Changes to a minibinder against a bacterial acylphosphatase

The target was a bacterial acylphosphatase: MLQYKLKIVGVVQGVGFRYFVRQKATRLELTGAVWNCPDGSVEVVVQGEQALLDQLVEQCKLGPAYSKVATVDVEREEVCDNLMGFEIRR

The starting design was a 92-residue minibinder: SLKEYQSFIKPLVVEARKAFKEGGEEGVVAFLEEVVEAIPDPTKAMDIYFAMQDGVFDSPDPNEEIIDIKDKHSVKVEKIVDKKKAEKEANQ

Modelled complex:
């Protein structure tokens, strides 16, 4: 059980990015959350097995069809409480 | 990509919000399912659905009302997409 924090920069808001992440993460059985940031980025906190977390990171580098991903920063964090499900935070 | 959004996604978002005004949650959900049904390619259908959800439920326009509905409609849309994937694989 690891925890990643992702910061996704580019044309990533208003293009379905958060919904794309939730769908991918849910299919990988990962838990966490995704949200839009005021600076125009999308951030993700996600927990699970390293191989599955790394697969999600690769999906985020691609993004949904209408996005344009410039960078994906990955930071490994300490696992605090286990998160349940995967949610979009407003 | 911005041109594709404005020429294709934005009109669908406008129609979806109109469907909400006319039929509430059920109206907008039915329209979203109809759009996904009409798109033969399952990957494209899912990407369009992602973009529409963002535009319909989370509009950045301060003059547009935020539409807050339950997530159970995504399960139905995913079933539609999964059916399309199965049909595509059977045709290979």
């Amino acid at each position: 059980m690891l925890q990643y924090k992702l910061k996704i920069v580019g044309v990533v808001q208003g293009v379905g990015f958060r919904y794309f992440v939730r769908q991918k993460a849910t299919r990988l059985e990962l838990t966490g959350a995704v949200w839009n940031c005021p600076d125009g980025s999308v951030e993700v906190v996600v927990q699970g097995e390293q191989a599955l977390l790394d697969q999600l990171v690769e999906q985020c580098k691609l993004g949904p069809a209408y996005s344009k991903v410039a960078t994906v920063d990955v930071e490994r964090e300490e696992v605090c409480d286990n998160l349940m499900g995967f949610e979009i935070r407003r | 990509s911005l041109k594709e959004y404005q020429s294709f996604i934005k009109p669908l978002v406008v129609e979806a919000r109109k469907a909400f005004k006319e039929g509430g949650e059920e109206g907008v959900v039915a329209f979203l399912e109809e759009v996904v049904e009409a798109i033969p390619d399952p990957t494209k259908a899912m990407d369009i659905y992602f973009a529409m959800q963002d535009g319909v439920f989370d509009s950045p326009d301060p003059n547009e009302e935020i539409i807050d509905i339950k997530d159970k409609h995504s399960v139905k849309v995913e079933k539609i997409v999964d059916k399309k994937k199965a049909e595509k694989e059977a045709n290979q």

All structures and binding effects described here were computed, and none was measured.

The first candidate made the binder changes D47W, F50Q and E78Y, and ranked far lower than the starting design, which served as the baseline. In the baseline, D47 and F50 of helix 3 lay against the target, D47 at P64 and A65, and F50 across G16, Y19, F20 and Q23. Binder E78, in helix 4, formed a salt bridge with target R27. The candidate had no reliable pose, but losing both an aromatic ring and a charge pair was a plausible cause.

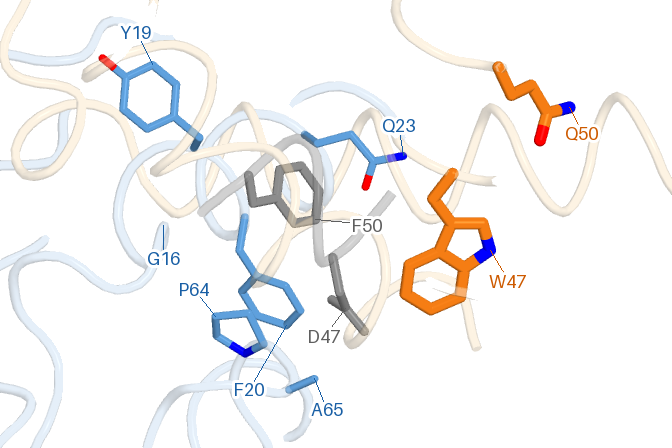
Binder changes F50Q and D47W overlaid on the baseline pose, with old side chains in gray, new ones in orange, and target residues including Y19, F20, P64 and A65 in blue. Only one of the repeated predictions is pictured each time, with dashes for its possible hydrogen bonds; only those that persist from model to model count as bonds in the text.

F8L, E64Q and D71S together were predicted to be very harmful. Binder F8 in helix 1 had only grazed target Y66, the binder's loop residue E64 had lacked a steady partner, and D71 in helix 4 had paired with target R22. The new complex was too uncertain to show which change mattered.

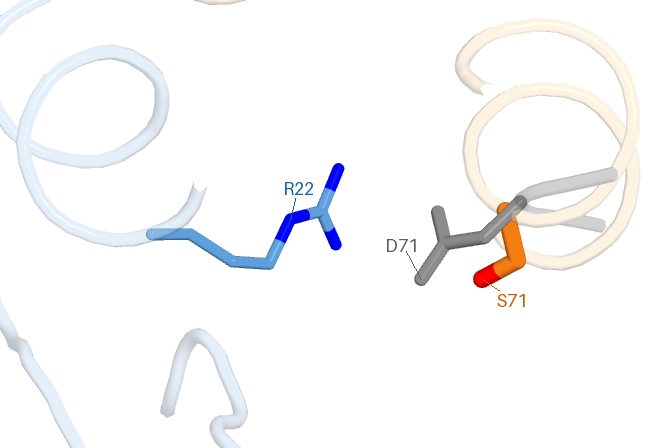
Binder change D71S beside target R22.

A candidate with F50A, F57R and D71E ranked far lower and could not be placed with confidence. Alanine removed the ring that had covered target Y19 and F20. At binder position 57 in helix 3, arginine may have been repelled by target R90, which the phenylalanine had brushed. D71E kept its charge on a longer side chain.

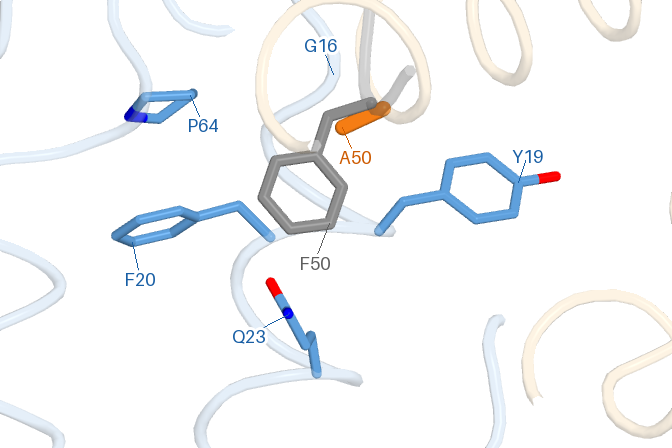
Binder change F50A with target G16, Y19, F20 and Q23.

Combining F50R, D54M and K85Y was predicted to do great harm. Binder D54, in helix 3, had hydrogen-bonded to the backbone of target G16 and formed a salt bridge with R18, while binder K85 had made no steady contact. No dependable pose emerged, but methionine could not supply that acidic group, and arginine at 50 probably suited the target's aromatic patch poorly.

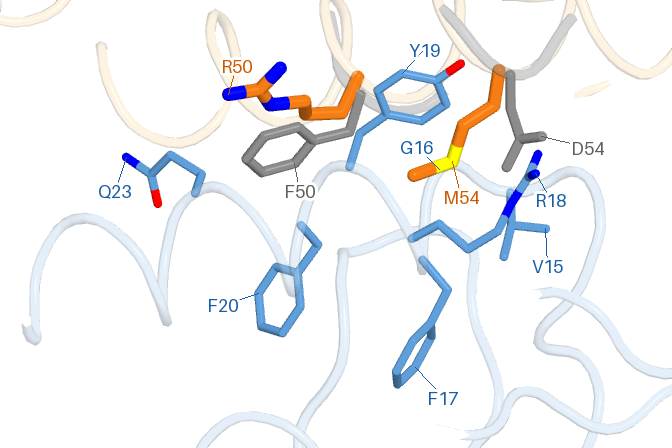
Binder changes D54M and F50R overlaid on the baseline pose near target G16, R18, Y19 and F20.

With F8L, I9V and F50Y, the design ranked lower. The helix 1 changes shortened side chains that had lain near target Y66, and F50Y added a hydroxyl to the ring against target Y19 and F20. The binding geometry was unresolved, so these effects could not be separated.

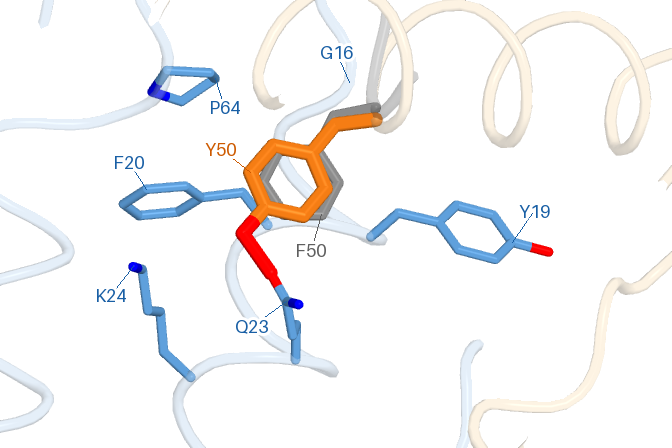
Binder change F50Y among target Y19, F20, Q23 and K24.

F50Y was next combined with F57D and D68K, a set predicted to be harmful. Binder F57 and loop residue D68 had both lightly touched target R90, so lysine at 68 may have brought like charges together, although no trustworthy pose showed it. Both tyrosine candidates fell less than those that had removed the ring at 50, hinting that an aromatic side chain mattered there.

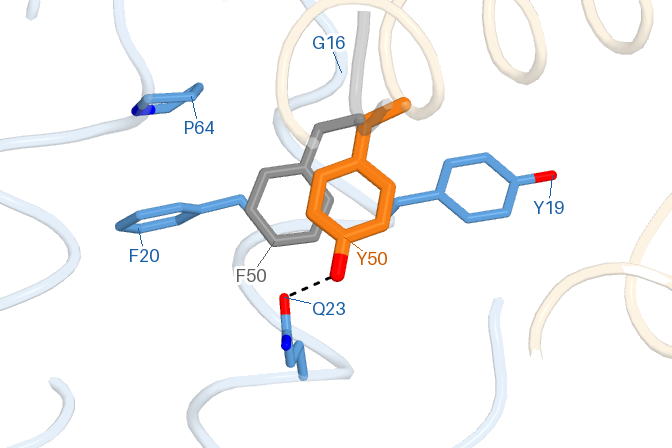
Binder change F50Y with target G16, Y19, F20 and P64.

The candidate carrying E4I, D54R and I66M ranked far lower, with its placement uncertain. Binder E4 had rested on target Y66, and the binder's loop residue I66 had just reached target R90. The likeliest problem was the charge reversal at 54, which put an arginine where an acid had paired with target R18.

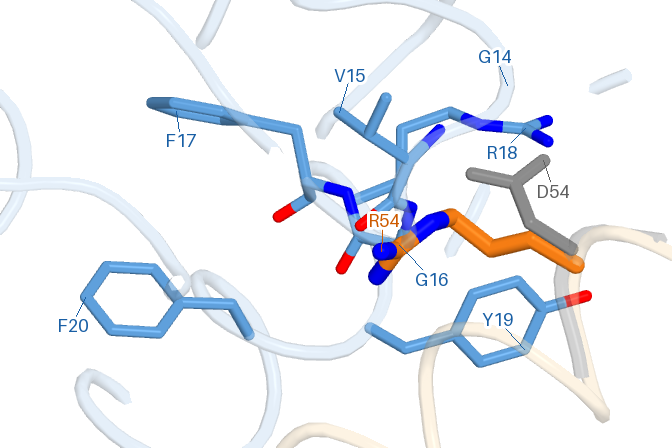
Binder change D54R overlaid on the baseline pose beside target G14, G16, R18 and Y19.

D47A, F50M and D58E were predicted to be strongly harmful. Binder D58, in the loop after helix 3, had bridged target R18 and R90. Glutamate preserved the charge and methionine at 50 stayed hydrophobic, so side-chain shape may have mattered as well as chemical class. D47A also trimmed a residue facing target P64 and A65. No reliable structure distinguished these possibilities.

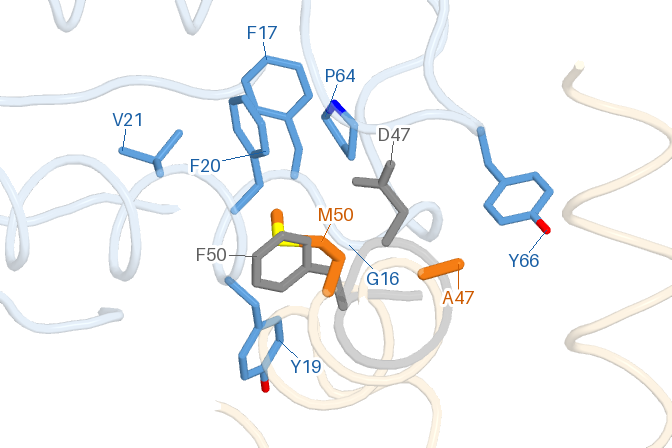
Binder changes F50M and D47A overlaid on the baseline pose near target Y19, F20, P64 and Y66.

Introducing Y5T, Q53Y and D54W sent the design far lower in rank and left it without a credible pose. Binder Y5 had skimmed target G14 and Y66, and Q53 had leaned on target Y19. Adjacent bulky rings may have crowded the target loop around G16, and tryptophan removed the charge that had faced target R18.

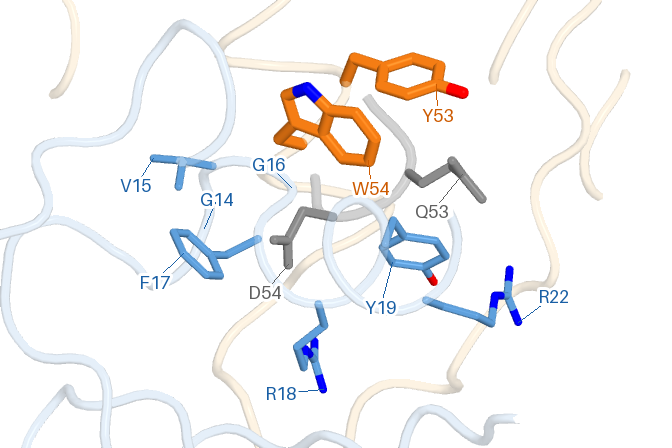
Binder changes D54W and Q53Y with target G16, R18, Y19 and R22.

F57P, D82E and K83L also ranked far lower. Proline lacks a backbone amide hydrogen and may have distorted the end of helix 3, next to binder D58. In helix 4, D82E lengthened an acid paired with target R27, whereas K83 had held no steady contact. The new contacts could not be established.

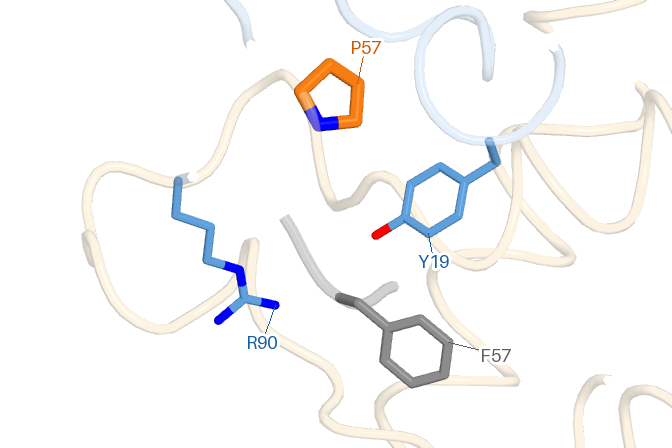
Binder change F57P overlaid on the baseline pose beside target Y19 and R90.

For I66W, I67Y and D82P, the predicted effect was very harmful. Large rings entered a binder loop at positions with little target contact beyond a light touch on R90. Proline removed an acidic partner of target R27 and could have bent helix 4, though the modelled complex was too doubtful to confirm this.

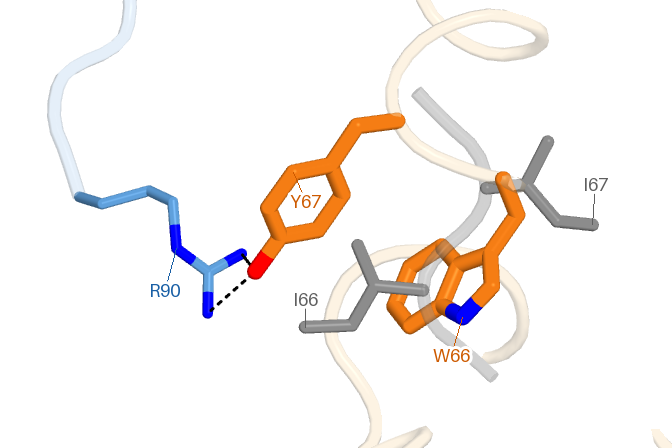
Binder changes I67Y and I66W near target R90.

The candidate with D47N, F57Y and D58N ranked far lower and had no well-defined placement. Asparagine resembles aspartate in size but is neutral, so binder position 58 could no longer form salt bridges with target R18 and R90. That suggested a need for charge, although the amide at 47 and hydroxyl at 57 could also have contributed.

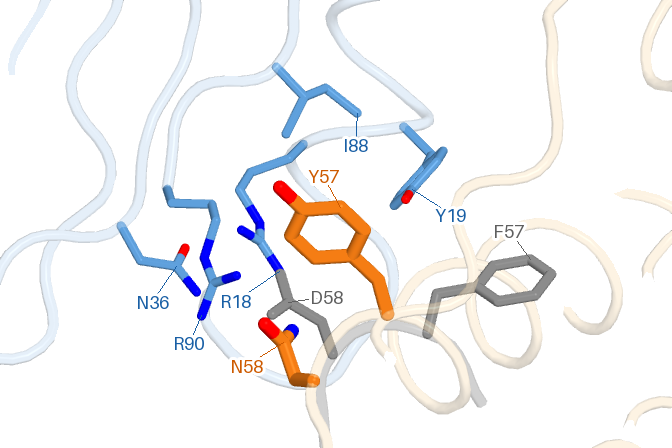
Binder changes F57Y and D58N with target R18, Y19, N36 and R90.

S1T, F50R and D58L were predicted to be highly harmful, again without a usable pose. Binder S1 had been marginal, just reaching target Y66. More probably, the cost came from placing a charge against target Y19 and F20 and a hydrocarbon between target R18 and R90.

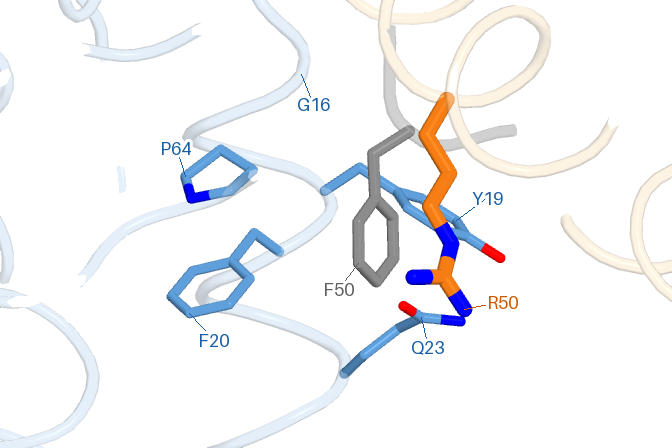
Binder change F50R facing target G16, Y19, F20 and Q23.

A candidate bearing D58I, I66V and K85I ranked far lower. Its contacts were uncertain, but binder I66 and K85 had been peripheral, which made the lost acid beside target R18 and R90 the more plausible explanation.

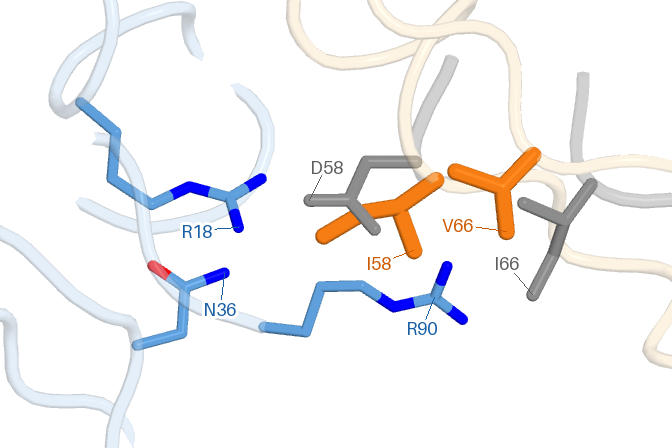
Binder changes D58I and I66V with target R18, N36 and R90.

Y5F, Y49L and V75E ranked far higher than the starting design, and all three were carried into a new baseline. Without its hydroxyl, binder F5 in helix 1 packed against target Y66, which tyrosine had only grazed. Position 49 in helix 3 had no steady target contact before or after, and E75 in helix 4 lightly touched target T26. Elsewhere, binder D54 gained a backbone hydrogen bond with target R18 but stopped packing on Y19, binder F57 met target R89, and binder S74 hydrogen-bonded to target R22. Better ring packing and a small resettling of the helices may have helped, but no single change could be credited.

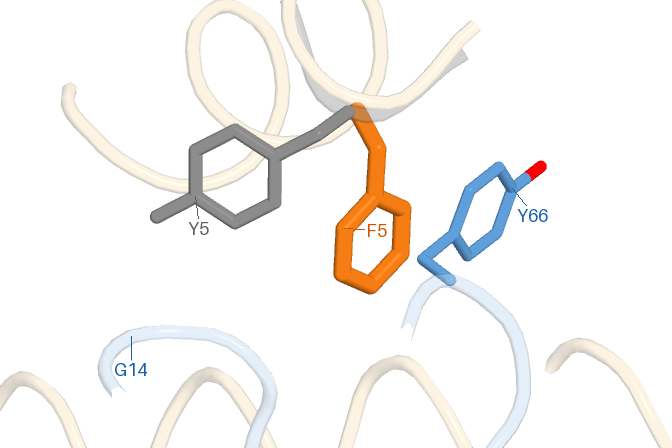
Binder change Y5F beside target G14 and Y66.

On that baseline, M46E, F57L and D71S were predicted to be helpful, and were kept. In helix 3, E46 hydrogen-bonded to target Q23, which methionine had scarcely reached. Binder L57 lay against target Y19 and R90, whereas phenylalanine had covered I88, R89 and R90. Binder S71 still touched target R22, although both it and binder D68 lost their salt bridges to that residue, and D54 lost its backbone hydrogen bond with target R18. In return, binder D58 gained a hydrogen bond to target N36 and a salt bridge with R90, perhaps because the smaller leucine made room.

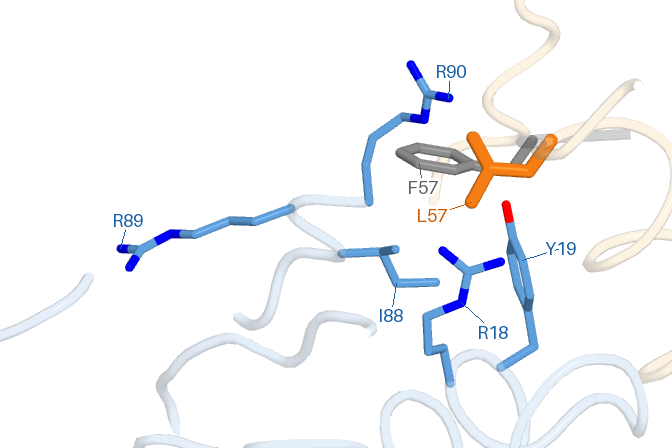
Binder change F57L with target Y19, I88, R89 and R90.

A30E, D47G and S74A were predicted to be harmless, ranking about level with the baseline, and were not adopted. Binder position 30 in helix 2 remained without a steady contact. G47 exchanged packing on target A65 for faint contacts with V15, A65 and Y66, and A74 gave up the hydrogen bond to target R22. Hydrogen bonds to target Q23 and N36 also disappeared. These losses may have been offset by binder L2 and A51 packing on target V11 and V15, respectively, and by binder D68 pairing with R22 again.

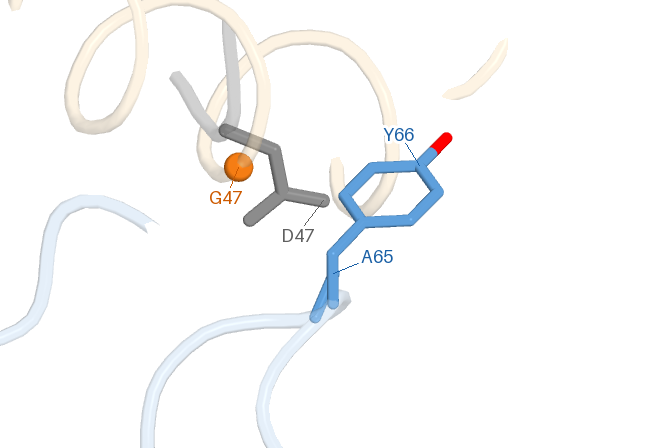
Binder change D47G next to target A65 and Y66.

With F50Y, D54S and I66W, the candidate ranked far lower than the baseline. Binder Y50 retained the ring's contacts, reached target P64 and hydrogen-bonded to Q23, while binder W66 spread across target I88, R89 and R90. Binder S54, however, lost the aspartate's hydrogen bonds to the backbone of target V15 and G16 and its salt bridge with R18. Binder E46 and D58 also lost their hydrogen bonds, and L57 left target R90, though D68 regained target R22. The added contacts apparently did not make up for the weakened polar network around position 54.

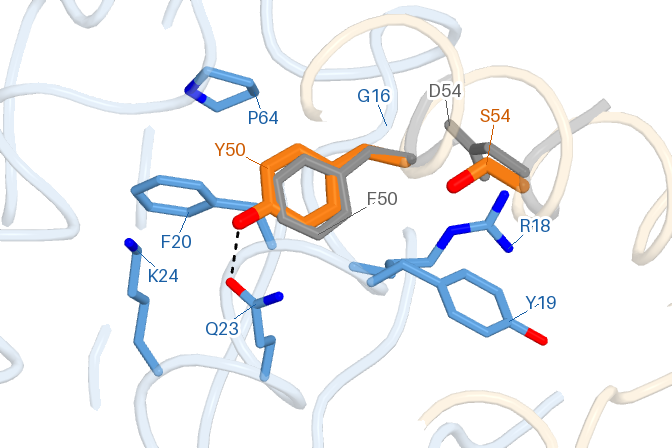
Binder changes F50Y and D54S with target G16, R18, Y19, F20 and Q23.

The best design overall carried Y5F, M46E, Y49L, F57L, D71S and V75E. It ranked far higher than the start and had a confidently predicted interface.

Its sequence was: SLKEFQSFIKPLVVEARKAFKEGGEEGVVAFLEEVVEAIPDPTKAEDILFAMQDGVLDSPDPNEEIIDIKSKHSEKVEKIVDKKKAEKEANQ

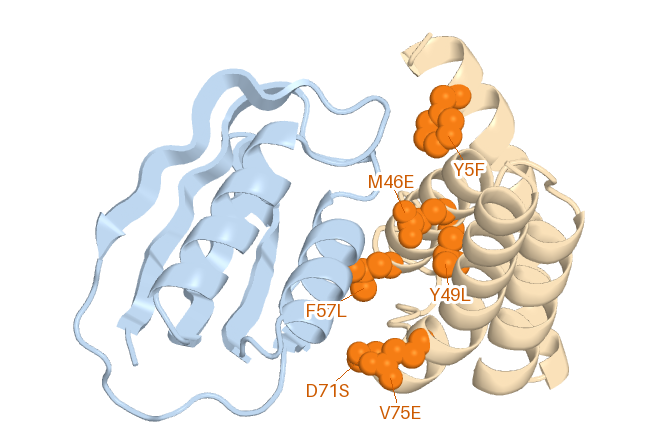
The whole final complex, with the target in pale blue, the binder in pale orange, and side chains that differ from the start as orange spheres.

The predictions favored a binder centered on helix 3 and the following loop. They favored phenylalanine at 50 against target G16, Y19, F20 and Q23, aspartate at 54 to engage target R18 and the backbone of V15 and G16, and aspartate at 58 to meet target R18, R90 and N36. Every candidate that replaced one of these ranked lower, though always with other changes present. Around that center, the favored design offered hydrophobic side chains, with F5 on target Y66, L57 on target Y19 and R90, and I66 on target R90. Its polar contacts included E46 with target Q23, and the acids E78 and D82 with target R27. Binder positions 47, 71 and 74 appeared more tolerant. The predictions argued against removing or hydroxylating the ring at 50, neutralizing or reversing the charge at 54, and neutralizing or lengthening the acid at 58. With less certainty, they also disfavored prolines in the contacting helices and extra bulk at binder position 66.